Minibinder mutations against translation initiation factor IF-3

The target was translation initiation factor IF-3 from the Parcubacteria group.

Target sequence: MQKRYRTNQYIRLSPVRVIDENGQNLGVMETPEALRIAEERGLDLIEIAPTARPPVTKIMDFGKFKYEEEKKERQQKTKQKEVELKNIRIGFTTGRHDLELKAKQTEGFLTEGNKVRIDLLLRGRQKALREFAYGKFGEFLDMIHNKEFEMEIKRTPQGFITIIKPASGNKK

Starting binder sequence: SDEMWDILAEVMEEFGVNPKIRRKMTRNVIDWPDLIKKLSLEEFRELMEILADELIAEDEDEEEDQ

This is the structural model for those sequences.
Amino acid sequence: MQKRYRTNQYIRLSPVRVIDENGQNLGVMETPEALRIAEERGLDLIEIAPTARPPVTKIMDFGKFKYEEEKKERQQKTKQKEVELKNIRIGFTTGRHDLELKAKQTEGFLTEGNKVRIDLLLRGRQKALREFAYGKFGEFLDMIHNKEFEMEIKRTPQGFITIIKPASGNKK
Amino acid sequence: SDEMWDILAEVMEEFGVNPKIRRKMTRNVIDWPDLIKKLSLEEFRELMEILADELIAEDEDEEEDQ
Repeated sequence: MQKRYRTNQYIRLSPVRVIDENGQNLGVMETPEALRIAEERGLDLIEIAPTARPPVTKIMDFGKFKYEEEKKERQQKTKQKEVELKNIRIGFTTGRHDLELKAKQTEGFLTEGNKVRIDLLLRGRQKALREFAYGKFGEFLDMIHNKEFEMEIKRTPQGFITIIKPASGNKK
Repeated sequence: SDEMWDILAEVMEEFGVNPKIRRKMTRNVIDWPDLIKKLSLEEFRELMEILADELIAEDEDEEEDQ
């Protein structure tokens, strides 16, 4: 949702707190006086905190203000784009070496900051050895060292599923 | 155990598995010793039969894709 800022003649409340283009707090004044100052400087009066009492305004070129706001939004979206949910499936017949390769791949995804969904699907007679498959699923997870569980292992009629995320205890 | 190796050999002969599948079944016993030792002999036979069936089916699907 695009943020909307009231400017200049659209600012309805008075008085307002005014921050100038250099970051100086000019204090609280009646809105017409704040407008006069902005006009004298060839700038805009922008209502940046409309819910504050008194409302907070800033004297700044609106184009420059919009550019800085858009820049902040791009930086936030870039951080969000780096967090994905990756999917890893292991099989009842998957060999240990192939599981070790998948575990390294999974560690790579976690190092990049992603969450990983891991599942094992059981079919037909495999369901009779559900506990063996659970043990195999657990040994796979033990190969992955840089993890925390977002969702603990869930047992489903179709097998097992978990969601893991990067370990947070290493941030100290 | 010697009994588990005997069961493996019996299942591989019963199902007529090829050398590729024999290696995969054997690797399952070697690679997962802690899980295998928890199984009864009946459960171990069931596991080997399931693996034989699944590995044969996978091998046949690969040939059909050619």

All structures and binding outcomes described here were computed predictions, not measurements.

Round 1. D31N with E49D was expected to weaken binding greatly relative to the starting design, the first baseline. Binder D31, in helix 2, had made a backbone hydrogen bond with target R96, and binder E49, in helix 4, a salt bridge with target R125. The variant could not be placed reliably. Removing a charge beside one arginine and shortening the reach toward another could each have contributed.

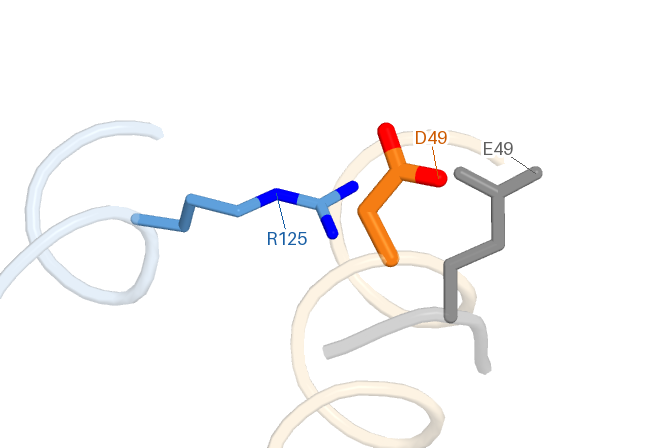
E49D overlaid on the earlier pose near target R125, with the old side chain gray, the new one orange and target residues blue. Throughout, dashed lines are the polar contacts of just the one model drawn; only those that persist from model to model count as bonds in the text.

Round 2. With L35M, the predicted result was a loss of binding strength. Binder L35, in helix 3, had rested against target F132, G135, K136 and E139, and methionine kept all but E139. The branched leucine probably filled this site better than a slimmer, more flexible chain.

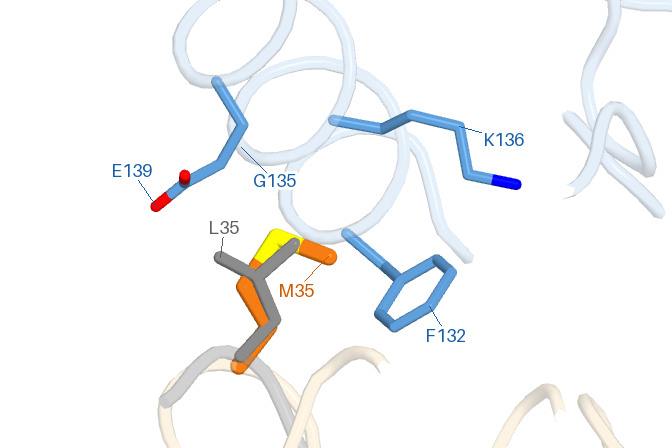
L35M beside target F132, G135, K136 and E139.

Round 3. For I50H with L51P, the computed verdict was a severely impaired binder. In helix 4, I50 had packed against target F92, R125 and Q126, and L51 against target T93. No dependable pose emerged. Histidine brought polarity to a hydrophobic contact and proline tends to break helices, so either could have been responsible.

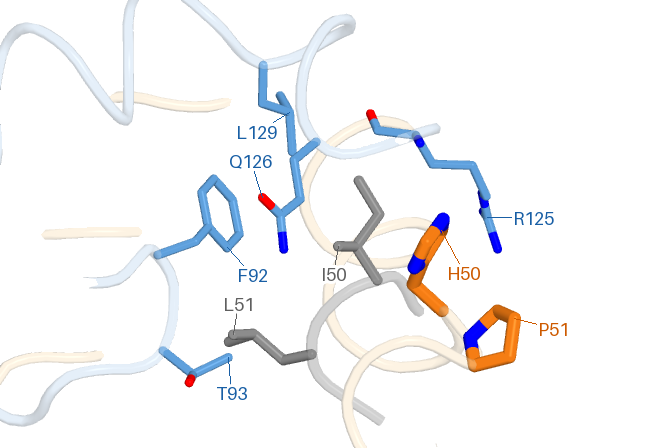
I50H and L51P overlaid on the earlier pose, with target F92, T93, R125, Q126 and L129.

Round 4. L39D was expected to weaken binding sharply. This binder loop leucine had leaned on target F132, and without it the complex had no convincing arrangement. A short, charged aspartate was presumably a poor partner for the nonpolar ring.

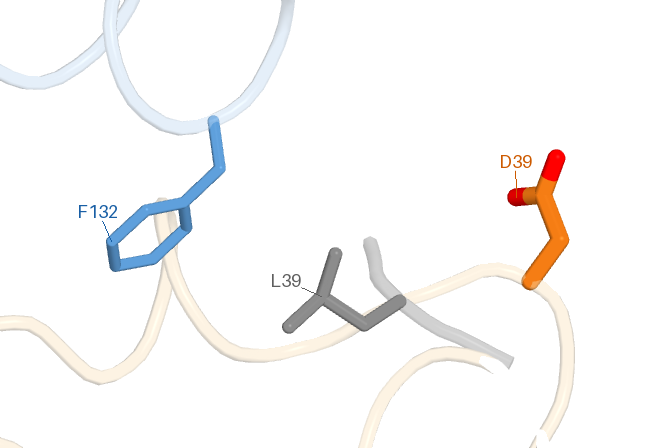
L39D overlaid on the earlier pose beside target F132.

Round 5. When the binder took on L35Y, E46K and D53L, the modelled result was a large loss of binding. Binder E46 and D53, both in helix 4, had formed salt bridges with target R125. The mutations removed both acids, put a positive charge near that arginine and enlarged the side chain facing target F132 and G135. The pose was uncertain, and these effects could not be separated.

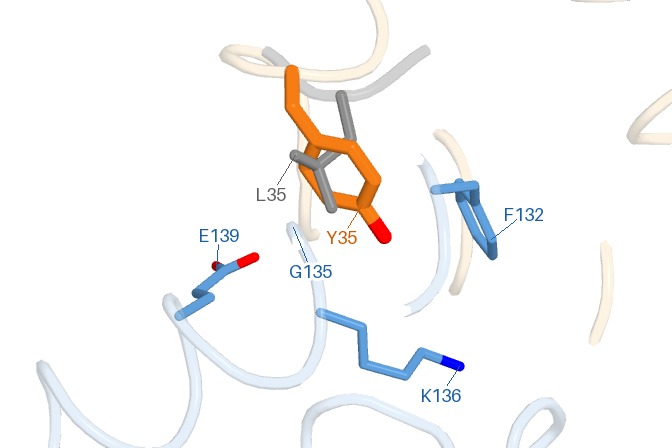
L35Y with target F132, G135, K136 and E139.

Round 6. The predicted verdict on E43Q with E46L was an improved binder, and the pair entered the baseline. In helix 4, Q43 touched target L129 as the glutamate had. Binder L46 gave up the salt bridge to target R125 but packed against both R125 and L129. A less charged surface plausibly suited the target's leucine and the arginine's hydrocarbon stem, although neither mutation was tested alone.

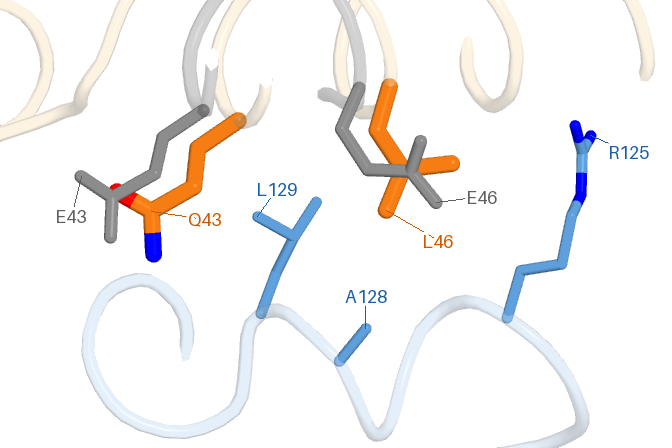
E46L and E43Q near target R125, A128 and L129.

Round 7. I50E was expected to make binding far weaker. Binder I50 had sat against target F92, R125 and Q126, whereas the glutamate variant found no reliable pose. Despite the nearby arginine, this position appeared to need nonpolar packing, perhaps because burying a carboxylate beside the aromatic ring was costly.

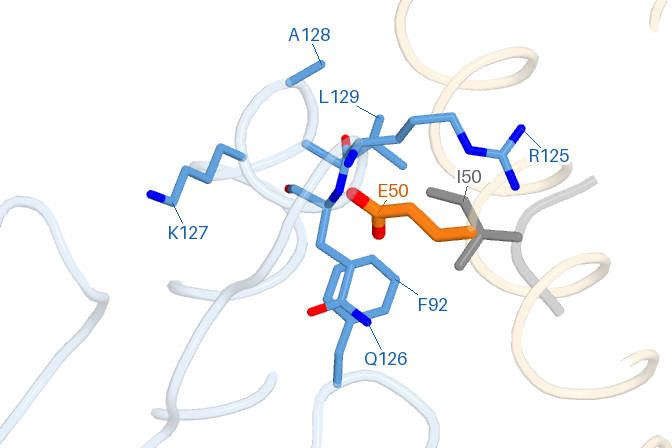
I50E overlaid on the earlier pose, with target F92 and R125 through L129.

Round 8. With L39F, the computed result was a large drop in binding. The loop residue still met target F132, but binder I36 lost its contact with that ring. The hydrogen bonds from binder D31 to target R96 and from binder E54 to target T93, both present in the baseline, also disappeared. The extra bulk may have shifted how the binder sat.

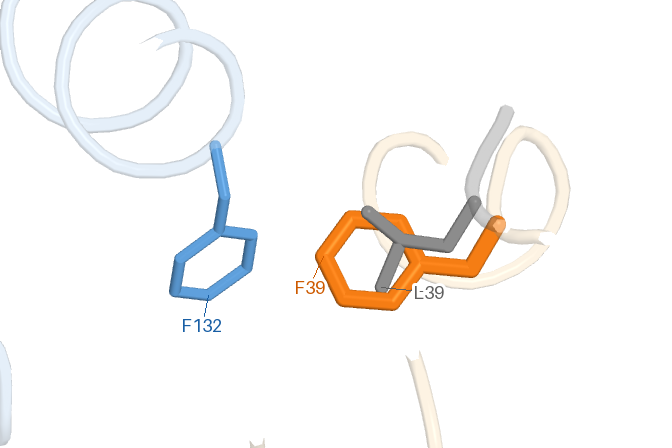
L39F beside target F132.

Round 9. For L46F, the predicted verdict was an impaired binder. Phenylalanine kept the leucine's contacts with target R125 and L129 and added A128, but binder E49 lost its salt bridge to R125. The ring may have disturbed the arginine enough to outweigh the added packing.

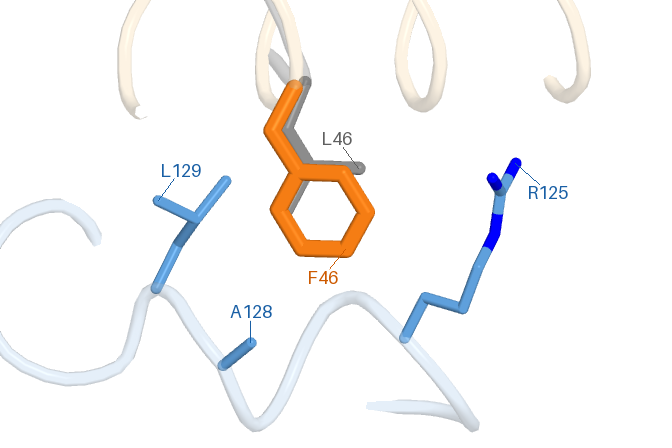
L46F against target R125, A128 and L129.

Round 10. L46Y with I50S was expected to weaken binding severely. Binder L46 had covered target R125 and L129, and binder I50 had reached target F92, R125 and Q126. The variant gave no trustworthy pose. Both a ring at 46 and a small polar residue at 50 were plausible causes, given rounds 9 and 7.

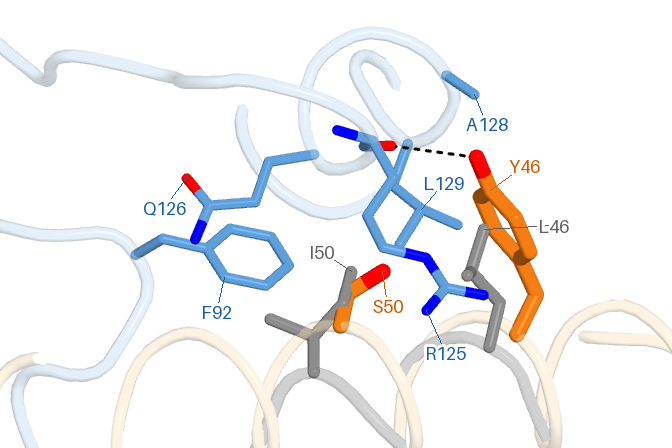
I50S and L46Y with target F92, R125, Q126, A128 and L129.

Round 11. When the binder took on L35I, L47Q and D53N, the predicted result was a large loss of binding. Binder L47, in helix 4, had contacted three hydrophobic target residues, F92, L129 and F132, which glutamine probably suited poorly. The other mutations changed the branching at 35 and neutralized a partner of target R125. With no reliable pose, the loss could not be assigned to any one.

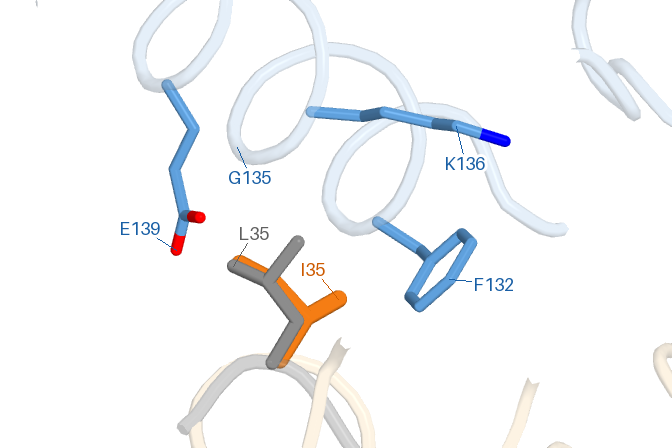
L35I overlaid on the earlier pose, with target F132, G135, K136 and E139.

Round 12. The computed verdict on W32Y, Q43E and L46E was a greatly impaired binder. In the loop after helix 2, Y32 kept the tryptophan's contacts with target R96, L99, K136 and E139. The other two mutations undid round 6 and restored the salt bridge to target R125. Binder I36 left target F132, and binder E58 replaced E54 in hydrogen bonding to target T93. The reversal probably explained some of the loss, while the tyrosine's share remained unknown.

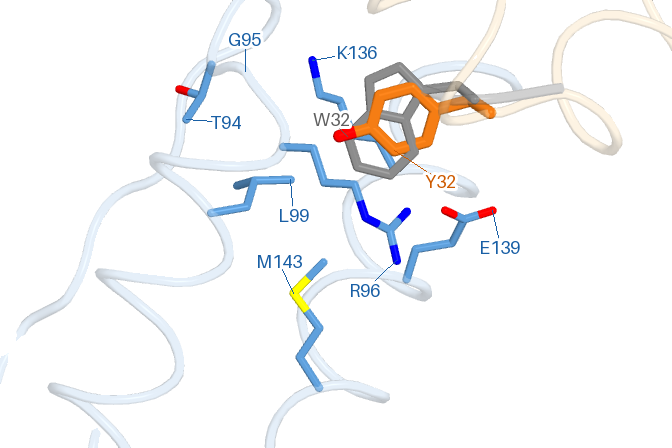
W32Y among target residues including R96, L99, K136 and E139.

Round 13. N28Y, W32F and E42D together were expected to improve binding, and all three joined the baseline. In helix 2, N28 had only grazed target T93. Y28 packed against target T93 and F132 and hydrogen bonded to K136 and the backbone of F92, using both its ring and its hydroxyl. Binder F32 kept target R96, L99 and K136 and traded E139 for G95, while position 42 in helix 4 made no lasting contact either way. Elsewhere, binder D34 came near the like-charged target E139, and binder E54 lost its hydrogen bond to target T93. The tyrosine offered the likeliest explanation for the gain, but no variant isolated it.

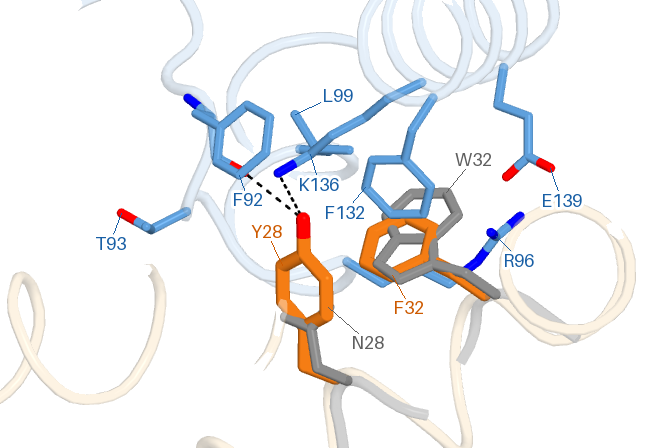
W32F and N28Y with target F92, T93, R96, L99, F132, K136 and E139.

Round 14. With I50Y, the modelled result was a steep loss of binding. Tyrosine retained target F92, R125 and Q126, reached L129 and hydrogen bonded to the R125 backbone. Binder E58 also gained a hydrogen bond to target T93, but binder D53 lost its salt bridge to target R125. As in round 9, a ring beside this arginine may have disrupted more than it added.

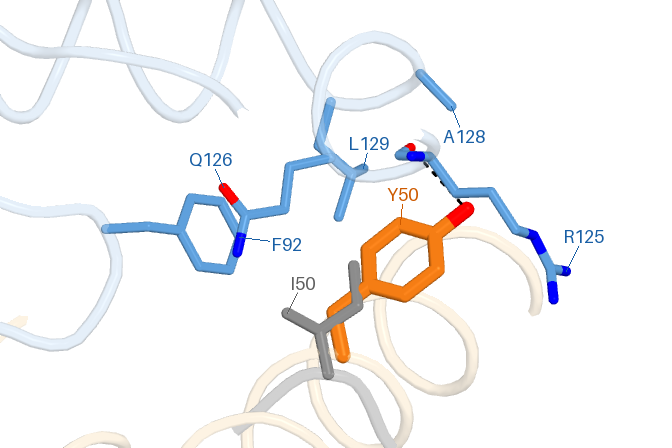
I50Y among target F92, R125, Q126, A128 and L129.

Round 15. For I36V, the predicted verdict was a roughly equivalent binder, and the baseline kept I36. This helix 3 isoleucine had packed against target F132, which the shorter valine only brushed. That contact therefore seemed to contribute little by itself.

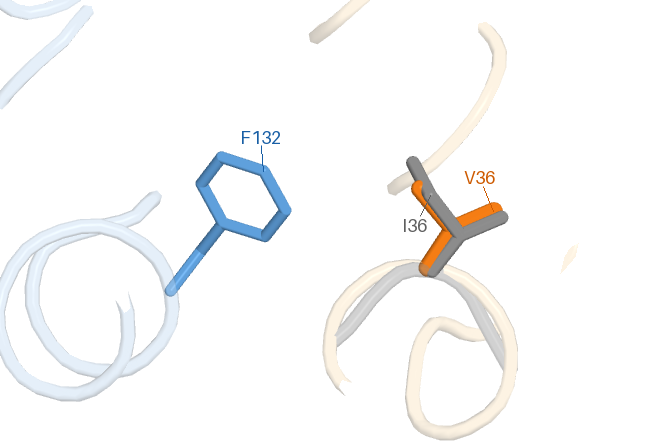
I36V beside target F132.

Round 16. D34E with L39Y was expected to weaken binding greatly. In helix 3, E34 only skimmed target E139, easing the close approach of like charges. Binder Y39 lay against target F132 and hydrogen bonded to its backbone. Binder D31 and E58 gained hydrogen bonds to target R96 and T93 respectively, and target L129 lost binder Q43 but gained I50. These mostly favorable contacts did not explain the result, though round 8 suggested that position 39 tolerated rings poorly.

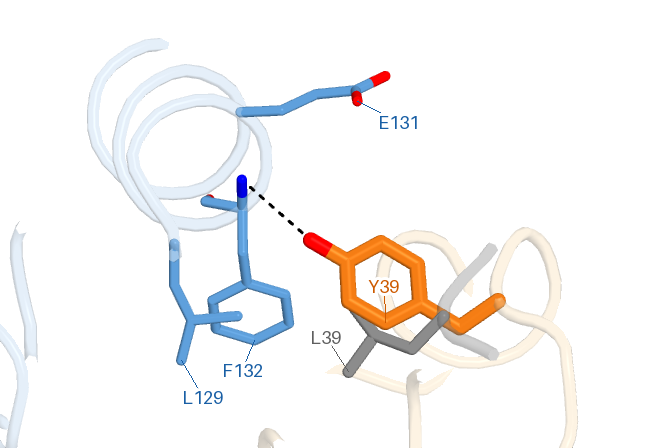
L39Y near target L129, E131 and F132.

Round 17. When the binder took on L55F, the predicted result was an improvement in binding, and the mutation was carried forward. Binder L55, in helix 4, had made no persistent contact, whereas phenylalanine reached target T93. The larger side chain probably helped by adding packing at the edge of the interface without displacing existing contacts.

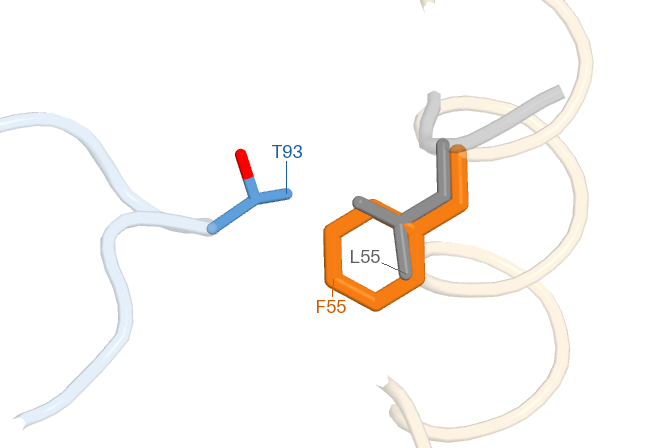
L55F beside target T93.

Round 18. The computed verdict on L35Y with L46I was a severely impaired binder. Binder Y35 kept target F132, G135 and E139 and hydrogen bonded to the G135 backbone, but lost K136. Binder I46 kept target L129 but lost R125. Binder D34 no longer lay close to the like charge of target E139, yet this did not compensate. Leucine's shape probably fitted better at one or both positions.

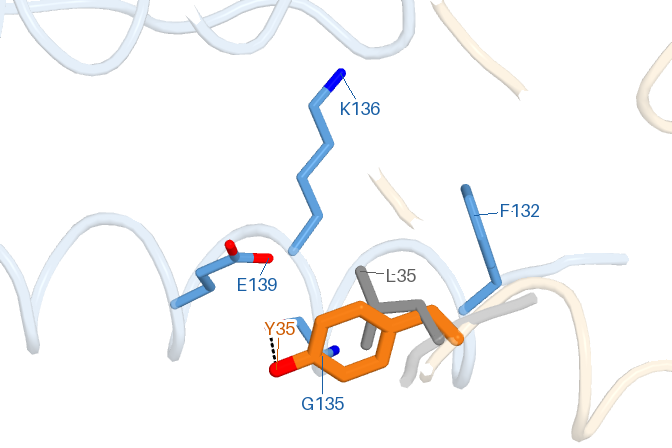
L35Y against target F132, G135, K136 and E139.

Round 19. I56T was expected to leave binding about as it was, and the baseline stayed unchanged. Neither side chain at this helix 4 position touched the target consistently, which probably explained the tolerance for a smaller, more polar residue.

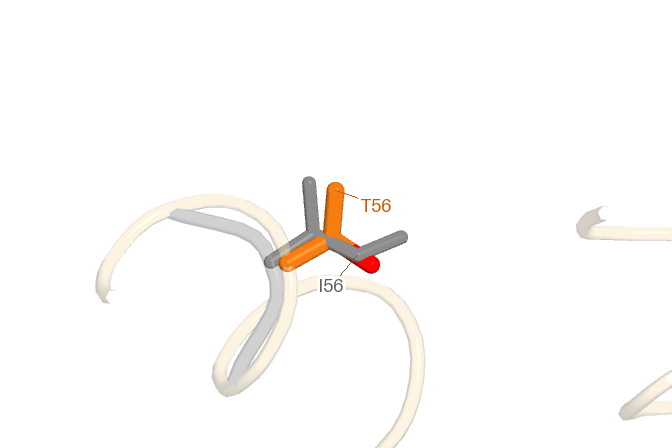
I56T, with no target residue close enough to be drawn.

The best design was the round 17 baseline, carrying N28Y, W32F, E42D, E43Q, E46L and L55F. It was predicted to bind far better than the starting design, and its interface was modelled with confidence.

Final binder sequence: SDEMWDILAEVMEEFGVNPKIRRKMTRYVIDFPDLIKKLSLDQFRLLMEILADEFIAEDEDEEEDQ

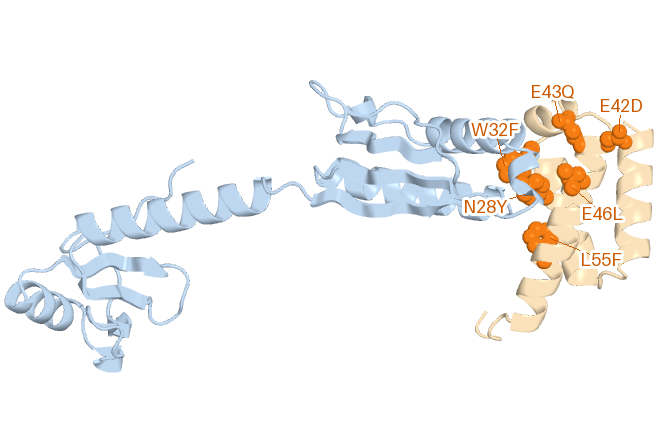
The whole final complex, with the target pale blue, the binder pale orange and side chains that differ from the start shown as orange spheres.

The predictions favored a closely fitted aliphatic core, with binder L35, L39, L47 and I50 covering the target surface around F92, L129 and F132. Every variant that altered one of these fared worse, although L47 was changed only alongside other residues. Around target R125, they favored leucine at binder position 46, adopted with a neutral Q43, and the salt bridges of binder E49 and D53, whose individual worth was never tested.

Aromatic residues were favored around that core. Binder F55 helped by itself, reaching target T93. Binder Y28, which linked target F92 and K136, and binder F32, against target R96 and L99, belonged to one favorable combination. Binder positions 36 and 56 tolerated the smaller residues tried.

The predictions argued against acids at binder positions 39 and 50, rings at 39, 46 and 50, and replacing L35. Proline at 51 was also suspect. Added contacts were no guarantee of stronger predicted binding, and extra bulk did best where the old side chain had made little or no contact with the target.